# Side-chain swaps in a minibinder for antibiotic biosynthesis monooxygenase

The target was an antibiotic biosynthesis monooxygenase from Pseudomonadota.

Target sequence: MEVLGEQGAEGRKAFYIQIEALPGKEEAVLQMLRDINACVEQEPATGPWFAVRFGPSSFAIFEAFPDLAGRQAHVEGGGGVIFRDIERMNAILAYPAQVHRADVLISKDYFSYAFN

Starting minibinder: GLSPEAEKYLRALVEYLRREVKRYGPEDFDVYVERFADSFYFPLEYLPGDPEEDLAEIKRRLRERRPEIVA

Co-folded model of the target and the binder:
Amino acid sequence: MEVLGEQGAEGRKAFYIQIEALPGKEEAVLQMLRDINACVEQEPATGPWFAVRFGPSSFAIFEAFPDLAGRQAHVEGGGGVIFRDIERMNAILAYPAQVHRADVLISKDYFSYAFN
Amino acid sequence: GLSPEAEKYLRALVEYLRREVKRYGPEDFDVYVERFADSFYFPLEYLPGDPEEDLAEIKRRLRERRPEIVA
Repeated sequence: MEVLGEQGAEGRKAFYIQIEALPGKEEAVLQMLRDINACVEQEPATGPWFAVRFGPSSFAIFEAFPDLAGRQAHVEGGGGVIFRDIERMNAILAYPAQVHRADVLISKDYFSYAFN
Repeated sequence: GLSPEAEKYLRALVEYLRREVKRYGPEDFDVYVERFADSFYFPLEYLPGDPEEDLAEIKRRLRERRPEIVA
């Protein structure tokens, strides 16, 4: 039996999203990430949420949710609308964003406590 | 057949595949088809129809268009 990443509907859920900008479109990808962040700020069930950069054109999003319903609400939110804007995405990405559904196995939400 | 919105997804995938083939060559075309098309499963869930059937149809049509894409 093949072991898949996400196992069932229970527990904390996440997305890991790989994003690669076309040459010269890195600032446009950064703006897309800012646009997504603005939507995420209005989502009570999305958090933590990180957009990270690990190369000149290479970015990722890591985000977590308390359950499957929270993740689904995020998919239906403004960030999901942005990713479904296929013309915009095709104009700035080298390949389609690679969205990975995942279980959160272990976490420490230190940032939310350290900044209060 | 694919809905008009799903046809837009197919057109976007053709463009992504052309870029990938231009950059890395056509030898791994079937791998590109699988990886790139699978990323559209989420958008397909928002359209009428069965997303698994639509995804399979998209992959089939991408493979049929290989000569055009790799040209």

All structures and changes in binding here were predicted by computation, and none was measured.

## 1. S39D

As a variant of the starting design, S39D was predicted to be a far weaker binder. The binder's Ser39, in helix 2, had only brushed the target's Pro96, Ala97 and Gln98, and with aspartate no reliable complex emerged. A negative charge is costly to shield from water, which may explain why such a lightly used position mattered.

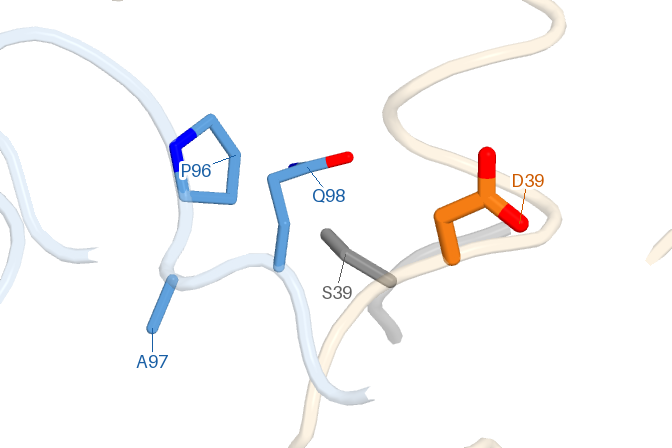
S39D laid onto the earlier pose, with the old side chain gray, the new one orange and target Pro96, Ala97 and Gln98 blue. Here and below, any dashes link polar atoms that lie close in one sampled model; the text follows the consensus of the predictions, so the two can differ.

## 2. L13F

With L13F in place, the binder was expected to bind worse than the starting design. Its Leu13, in helix 1, had grazed target Pro96, and the variant could not be placed with confidence. The larger ring may have crowded its surroundings, but the contacts did not establish a cause.

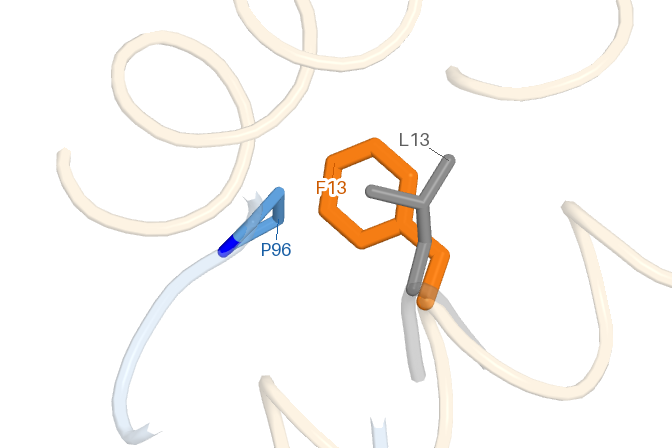
L13F beside target Pro96.

## 3. Y46I

The predicted affinity of Y46I came out far behind the current lead, still the starting design. Binder Tyr46, in helix 2, had rested against target Val75, Glu76 and Arg84, whereas isoleucine left the binding mode uncertain. A shorter, branched side chain probably could not cover the surface that a flat ring did.

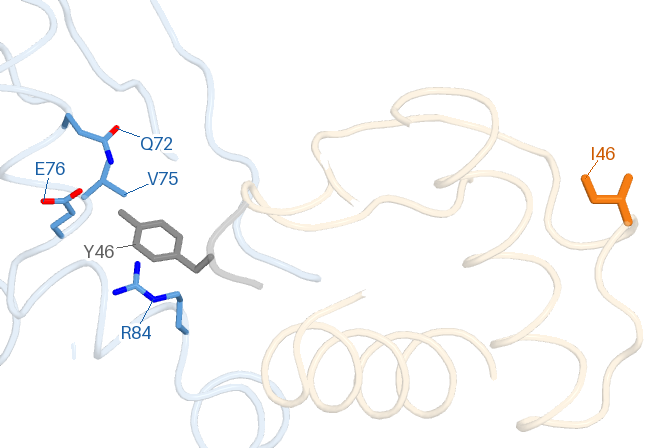
Y46I laid onto the earlier pose, near target Gln72, Val75, Glu76 and Arg84.

## 4. R19W

The R19W candidate was modelled as a much weaker binder than the current lead. Arg19, in the binder's first helix, had touched target Leu22 and hydrogen-bonded to Asn90 and to the backbone of Asn90 and Leu93. Tryptophan gave no convincing arrangement, perhaps because its rigid ring lacks arginine's flexible reach and spread of hydrogen-bond donors.

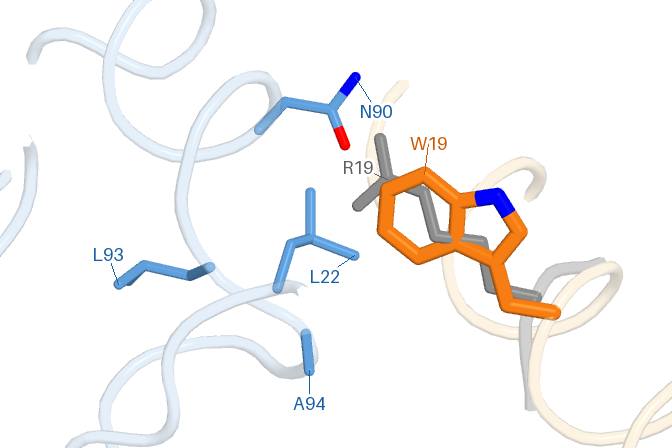
R19W with target Leu22, Asn90, Leu93 and Ala94.

## 5. Y16F

With Y16F in helix 1, the binder was expected to bind about as well as the current lead. The ring stayed against target Asn90, Leu93, Ala94, Tyr95 and Pro96, but the hydrogen bonds to the backbone of Met89 and Asn90 disappeared. Elsewhere, binder Ala12 met target Ile86, binder Glu45 formed a salt bridge with target Arg101, and binder Pro43 left target Arg84. Either the hydroxyl contributed little or the new contacts offset its loss.

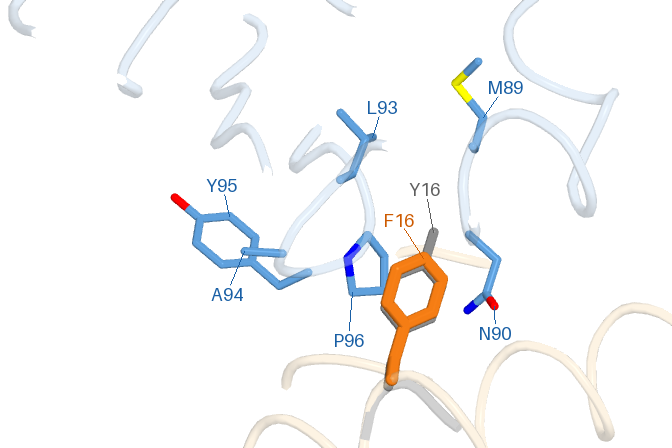
Y16F with target Met89, Asn90 and Leu93 through Pro96.

## 6. Y46F

Set against the current lead, the computed affinity of Y46F came out ahead, and this candidate became the lead. Binder Phe46 lay against target Val75, Glu76 and Arg84 just as tyrosine had, so the contacts alone did not explain the gain. Possibly the ring suited valine and the carbon stems of the charged residues, while the hydroxyl lost water without finding a partner.

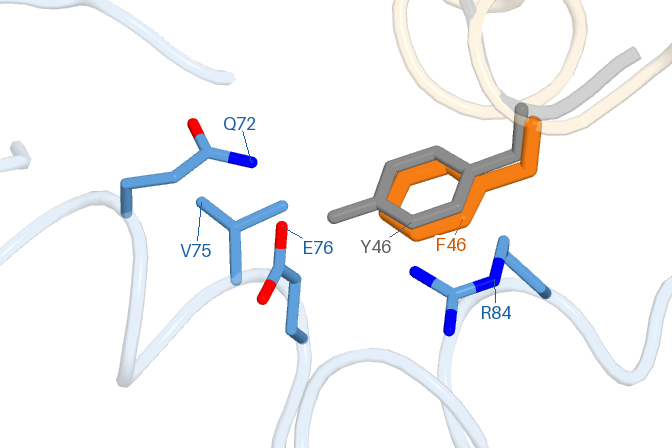
Y46F with target Gln72, Val75, Glu76 and Arg84.

## 7. F40M

As a variant of the current lead, F40M was predicted to be a roughly equal binder, and it was not kept. Phe40, in the binder's second helix, had contacted target Ile86 and Pro96, while methionine reached only Pro96. An aromatic ring therefore seemed dispensable here.

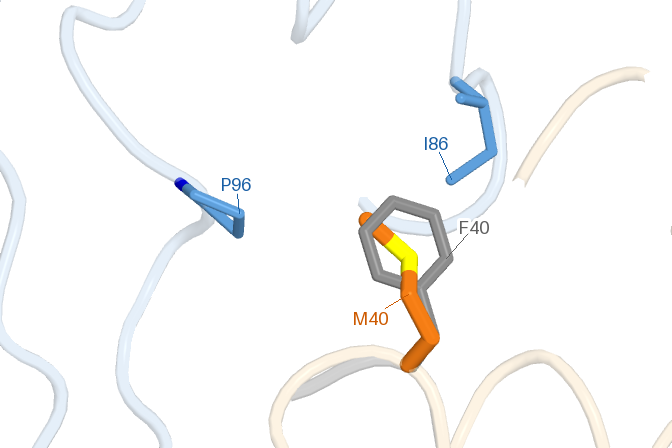
F40M with target Ile86 and Pro96.

## 8. S39D

With S39D added to the Y46F lead, the binder was expected to bind far worse. Binder Ser39's light contact with target Pro96, Ala97 and Gln98 again gave way to an uncertain complex. The repeat suggested that this spot tolerated aspartate poorly, whichever ring occupied binder position 46.

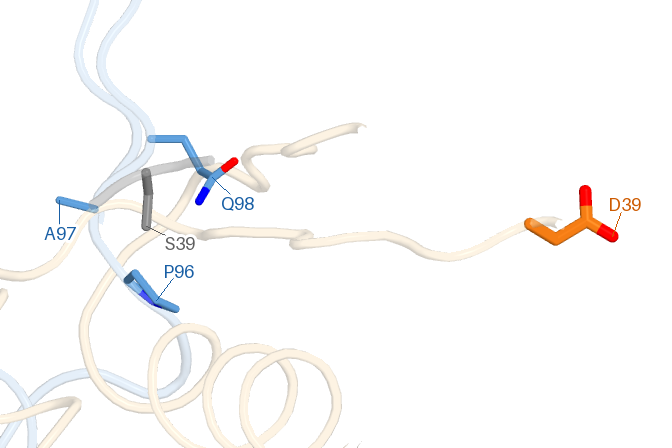
S39D laid onto the earlier pose, beside target Pro96, Ala97 and Gln98.

## 9. Y9F/R19A/F36Y/F46M

The modelled affinity of Y9F/R19A/F36Y/F46M fell far behind the current lead. In helix 1, binder Tyr9 had touched target Ile86, and binder Arg19 had engaged target Leu22, Asn90 and Leu93. In helix 2, binder Phe36 had met target Tyr95 and Pro96, and binder Phe46 had covered target Val75, Glu76 and Arg84.

No dependable placement emerged for the variant. Losing the arginine's hydrogen bonds or the ring at position 46 would fit earlier results, but no single swap could be blamed.

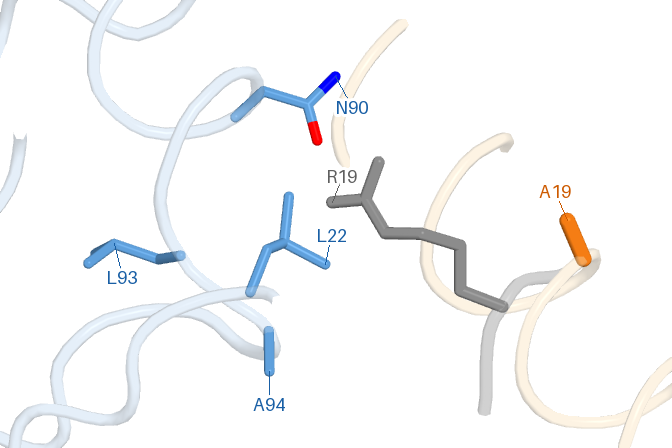
R19A laid onto the earlier pose, near target Leu22, Asn90, Leu93 and Ala94.

## 10. E15P/Y16F/F40L/F46Y

The E15P/Y16F/F40L/F46Y candidate was predicted to be a weaker binder than the current lead. Binder Pro15 touched target Asn90 as glutamate had, and binder Phe16 kept its packing but lost the hydrogen bonds to the target backbone. Binder Leu40 gave up target Ile86 and Pro96, and binder Tyr46 missed target Val75. Meanwhile, binder Ala12 gained contact with target Ile86 and hydrogen-bonded through its backbone to target Asn90.

Proline tends to disrupt helices, and F46Y undid an earlier gain. Either could have contributed, though their effects were not separated.

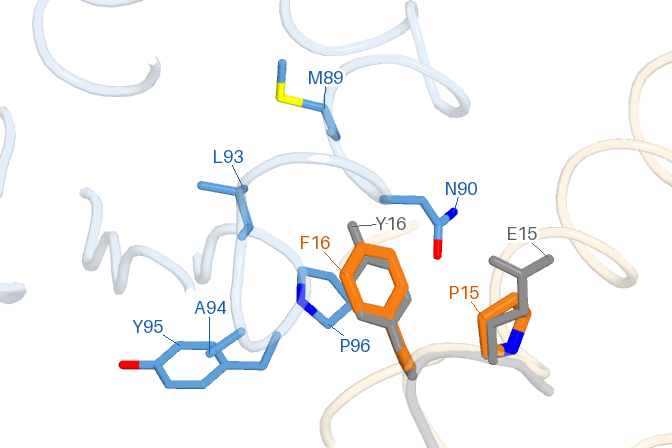
Y16F and E15P with target Met89, Asn90 and Leu93 through Pro96.

## 11. F46P

With F46P in place, the binder was expected to bind far worse than the current lead. The swap removed the ring that had covered target Val75, Glu76 and Arg84, and left no trustworthy model of the complex. Proline offers much less surface and may also have distorted helix 2.

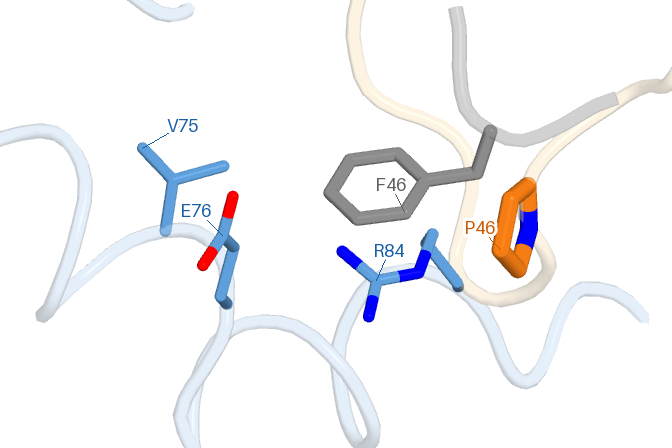
F46P laid onto the earlier pose, near target Val75, Glu76 and Arg84.

## 12. Y16W

The predicted affinity of Y16W came out ahead of the current lead, and the swap was carried forward with Y46F. Binder Trp16 still lay against target Asn90, Tyr95 and Pro96, but traded packing with Leu93 and Ala94 for Ile86 and Met89. Its hydrogen bonding moved from the backbone of target Met89 and Asn90 to that of Leu93. Target Asn90 also gained a hydrogen bond from the backbone of binder Ala12 and packing from binder Arg19.

Since phenylalanine had merely matched tyrosine, the benefit plausibly came from a larger ring that reached more hydrophobic side chains while still offering a donor.

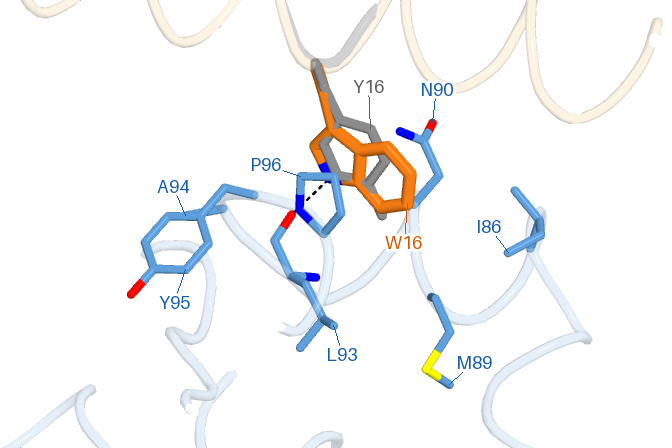
Y16W with target Ile86, Met89, Asn90 and Leu93 through Pro96.

## 13. R35K

As a variant of the current lead, R35K was computed to be a weaker binder. Arg35, in the binder's second helix, had skimmed target Tyr95 and Gln98, while lysine settled against Gln98. New hydrogen bonds joined binder Tyr9 to the backbone of target Arg84, and binder Ser39 to target Gln98 and the backbone of Ala97. These gains did not explain the decline, a reminder that added contacts need not improve a design.

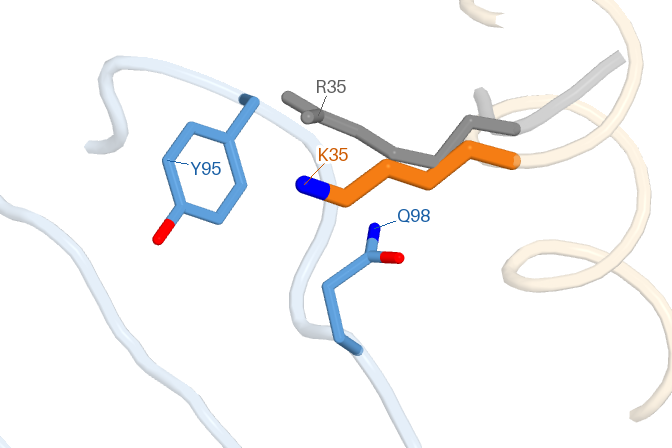
R35K with target Tyr95 and Gln98.

## 14. F36Y

With F36Y in helix 2, the binder was expected to bind worse than the current lead. Both rings sat against target Tyr95 and Pro96, so the contacts offered no clear reason. The added hydroxyl may have been awkward beside this largely nonpolar patch, at least in this version of the binder.

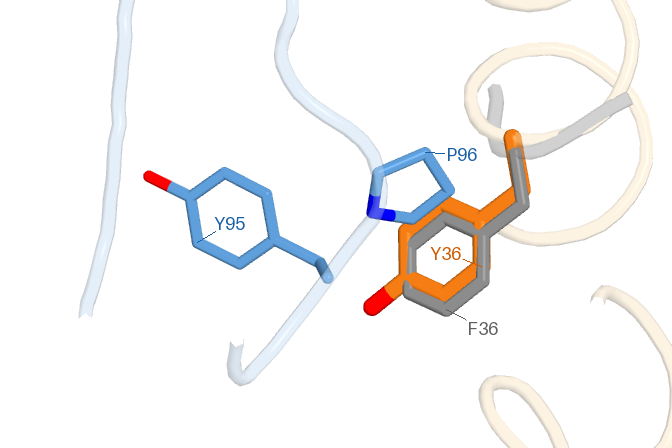
F36Y with target Tyr95 and Pro96.

## 15. R23Q/F36Y/F40V/F42W

The modelled affinity of R23Q/F36Y/F40V/F42W came out ahead of the current lead, and all four swaps were kept. In helix 2 of the outgoing lead, Phe42 had contacted only target Arg101. Binder Trp42 instead lay against target Val75, Gly80, Phe83 and Arg84. Binder Val40 lost the contacts with target Ile86 and Pro96, while binder Tyr36 retained target Tyr95 and Pro96. Position 23, in the binder's first helix, made no lasting contact before or after.

Helix 1 gained contacts too: binder Lys8 met target Glu87, binder Ala12 met target Ile86, and binder Tyr9 hydrogen-bonded to the backbone of target Arg84.

A broad tryptophan ring could suit the space beside a glycine, and the smaller valine may have made room for it, but neither swap was tried alone. F36Y had been unfavorable by itself, so its cost was presumably outweighed or relieved here.

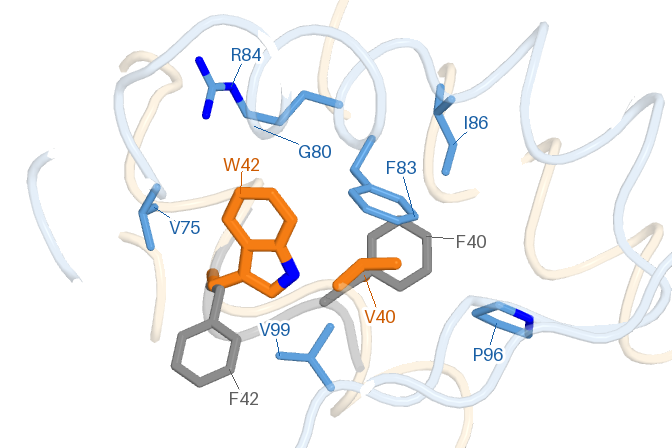
F42W and F40V with target Val75, Gly80, Phe83, Arg84, Ile86, Pro96 and Val99.

## 16. P43A

The P43A candidate was predicted to be about as effective a binder as the current lead, which stayed unchanged. In the binder's second helix, Ala43 touched target Arg84 as proline had. That contact apparently did not require proline's ring.

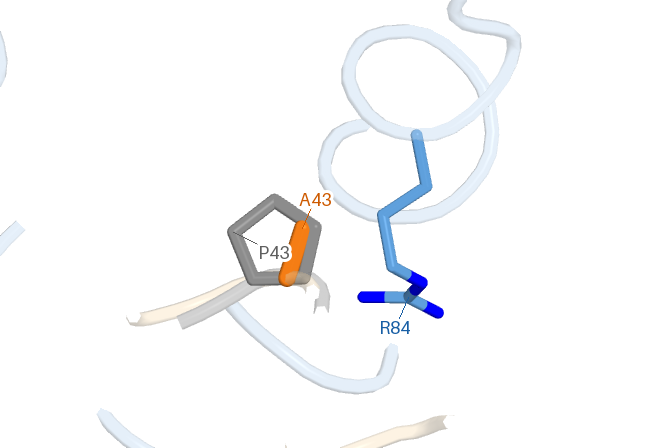
P43A beside target Arg84.

## The best design

Candidate 15 was the best overall, carrying Y16W/R23Q/F36Y/F40V/F42W/Y46F relative to the start. It was predicted to bind far better than the starting design, with a confidently modelled interface.

Final sequence: GLSPEAEKYLRALVEWLRREVKQYGPEDFDVYVERYADSVYWPLEFLPGDPEEDLAEIKRRLRERRPEIVA

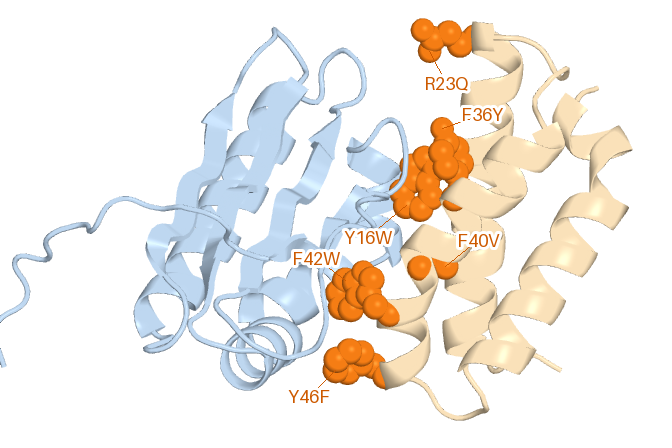
The final complex, with the target pale blue, the binder pale orange and side chains that differ from the start as orange spheres.

## What this target wants from a binder

On binder helix 1, the predictions favored tryptophan at position 16, spanning the target surface from Ile86 to Pro96 and hydrogen-bonding to the Leu93 backbone. They also favored keeping binder Arg19, a long, flexible donor that reached the backbone of target Asn90 and Leu93.

On helix 2, they favored an aromatic ring at position 46, preferably phenylalanine, against target Val75, Glu76 and Arg84. Binder Trp42 covered the neighboring patch, although its support came only from a combination of swaps. Binder position 40 tolerated methionine, and position 43 tolerated alanine.

The predictions argued against aspartate in place of the binder's small, neutral Ser39, isoleucine or proline at 46, and tryptophan at 19. Less strongly, they disfavored phenylalanine at 13, lysine at 35 and, as a lone swap, tyrosine at 36.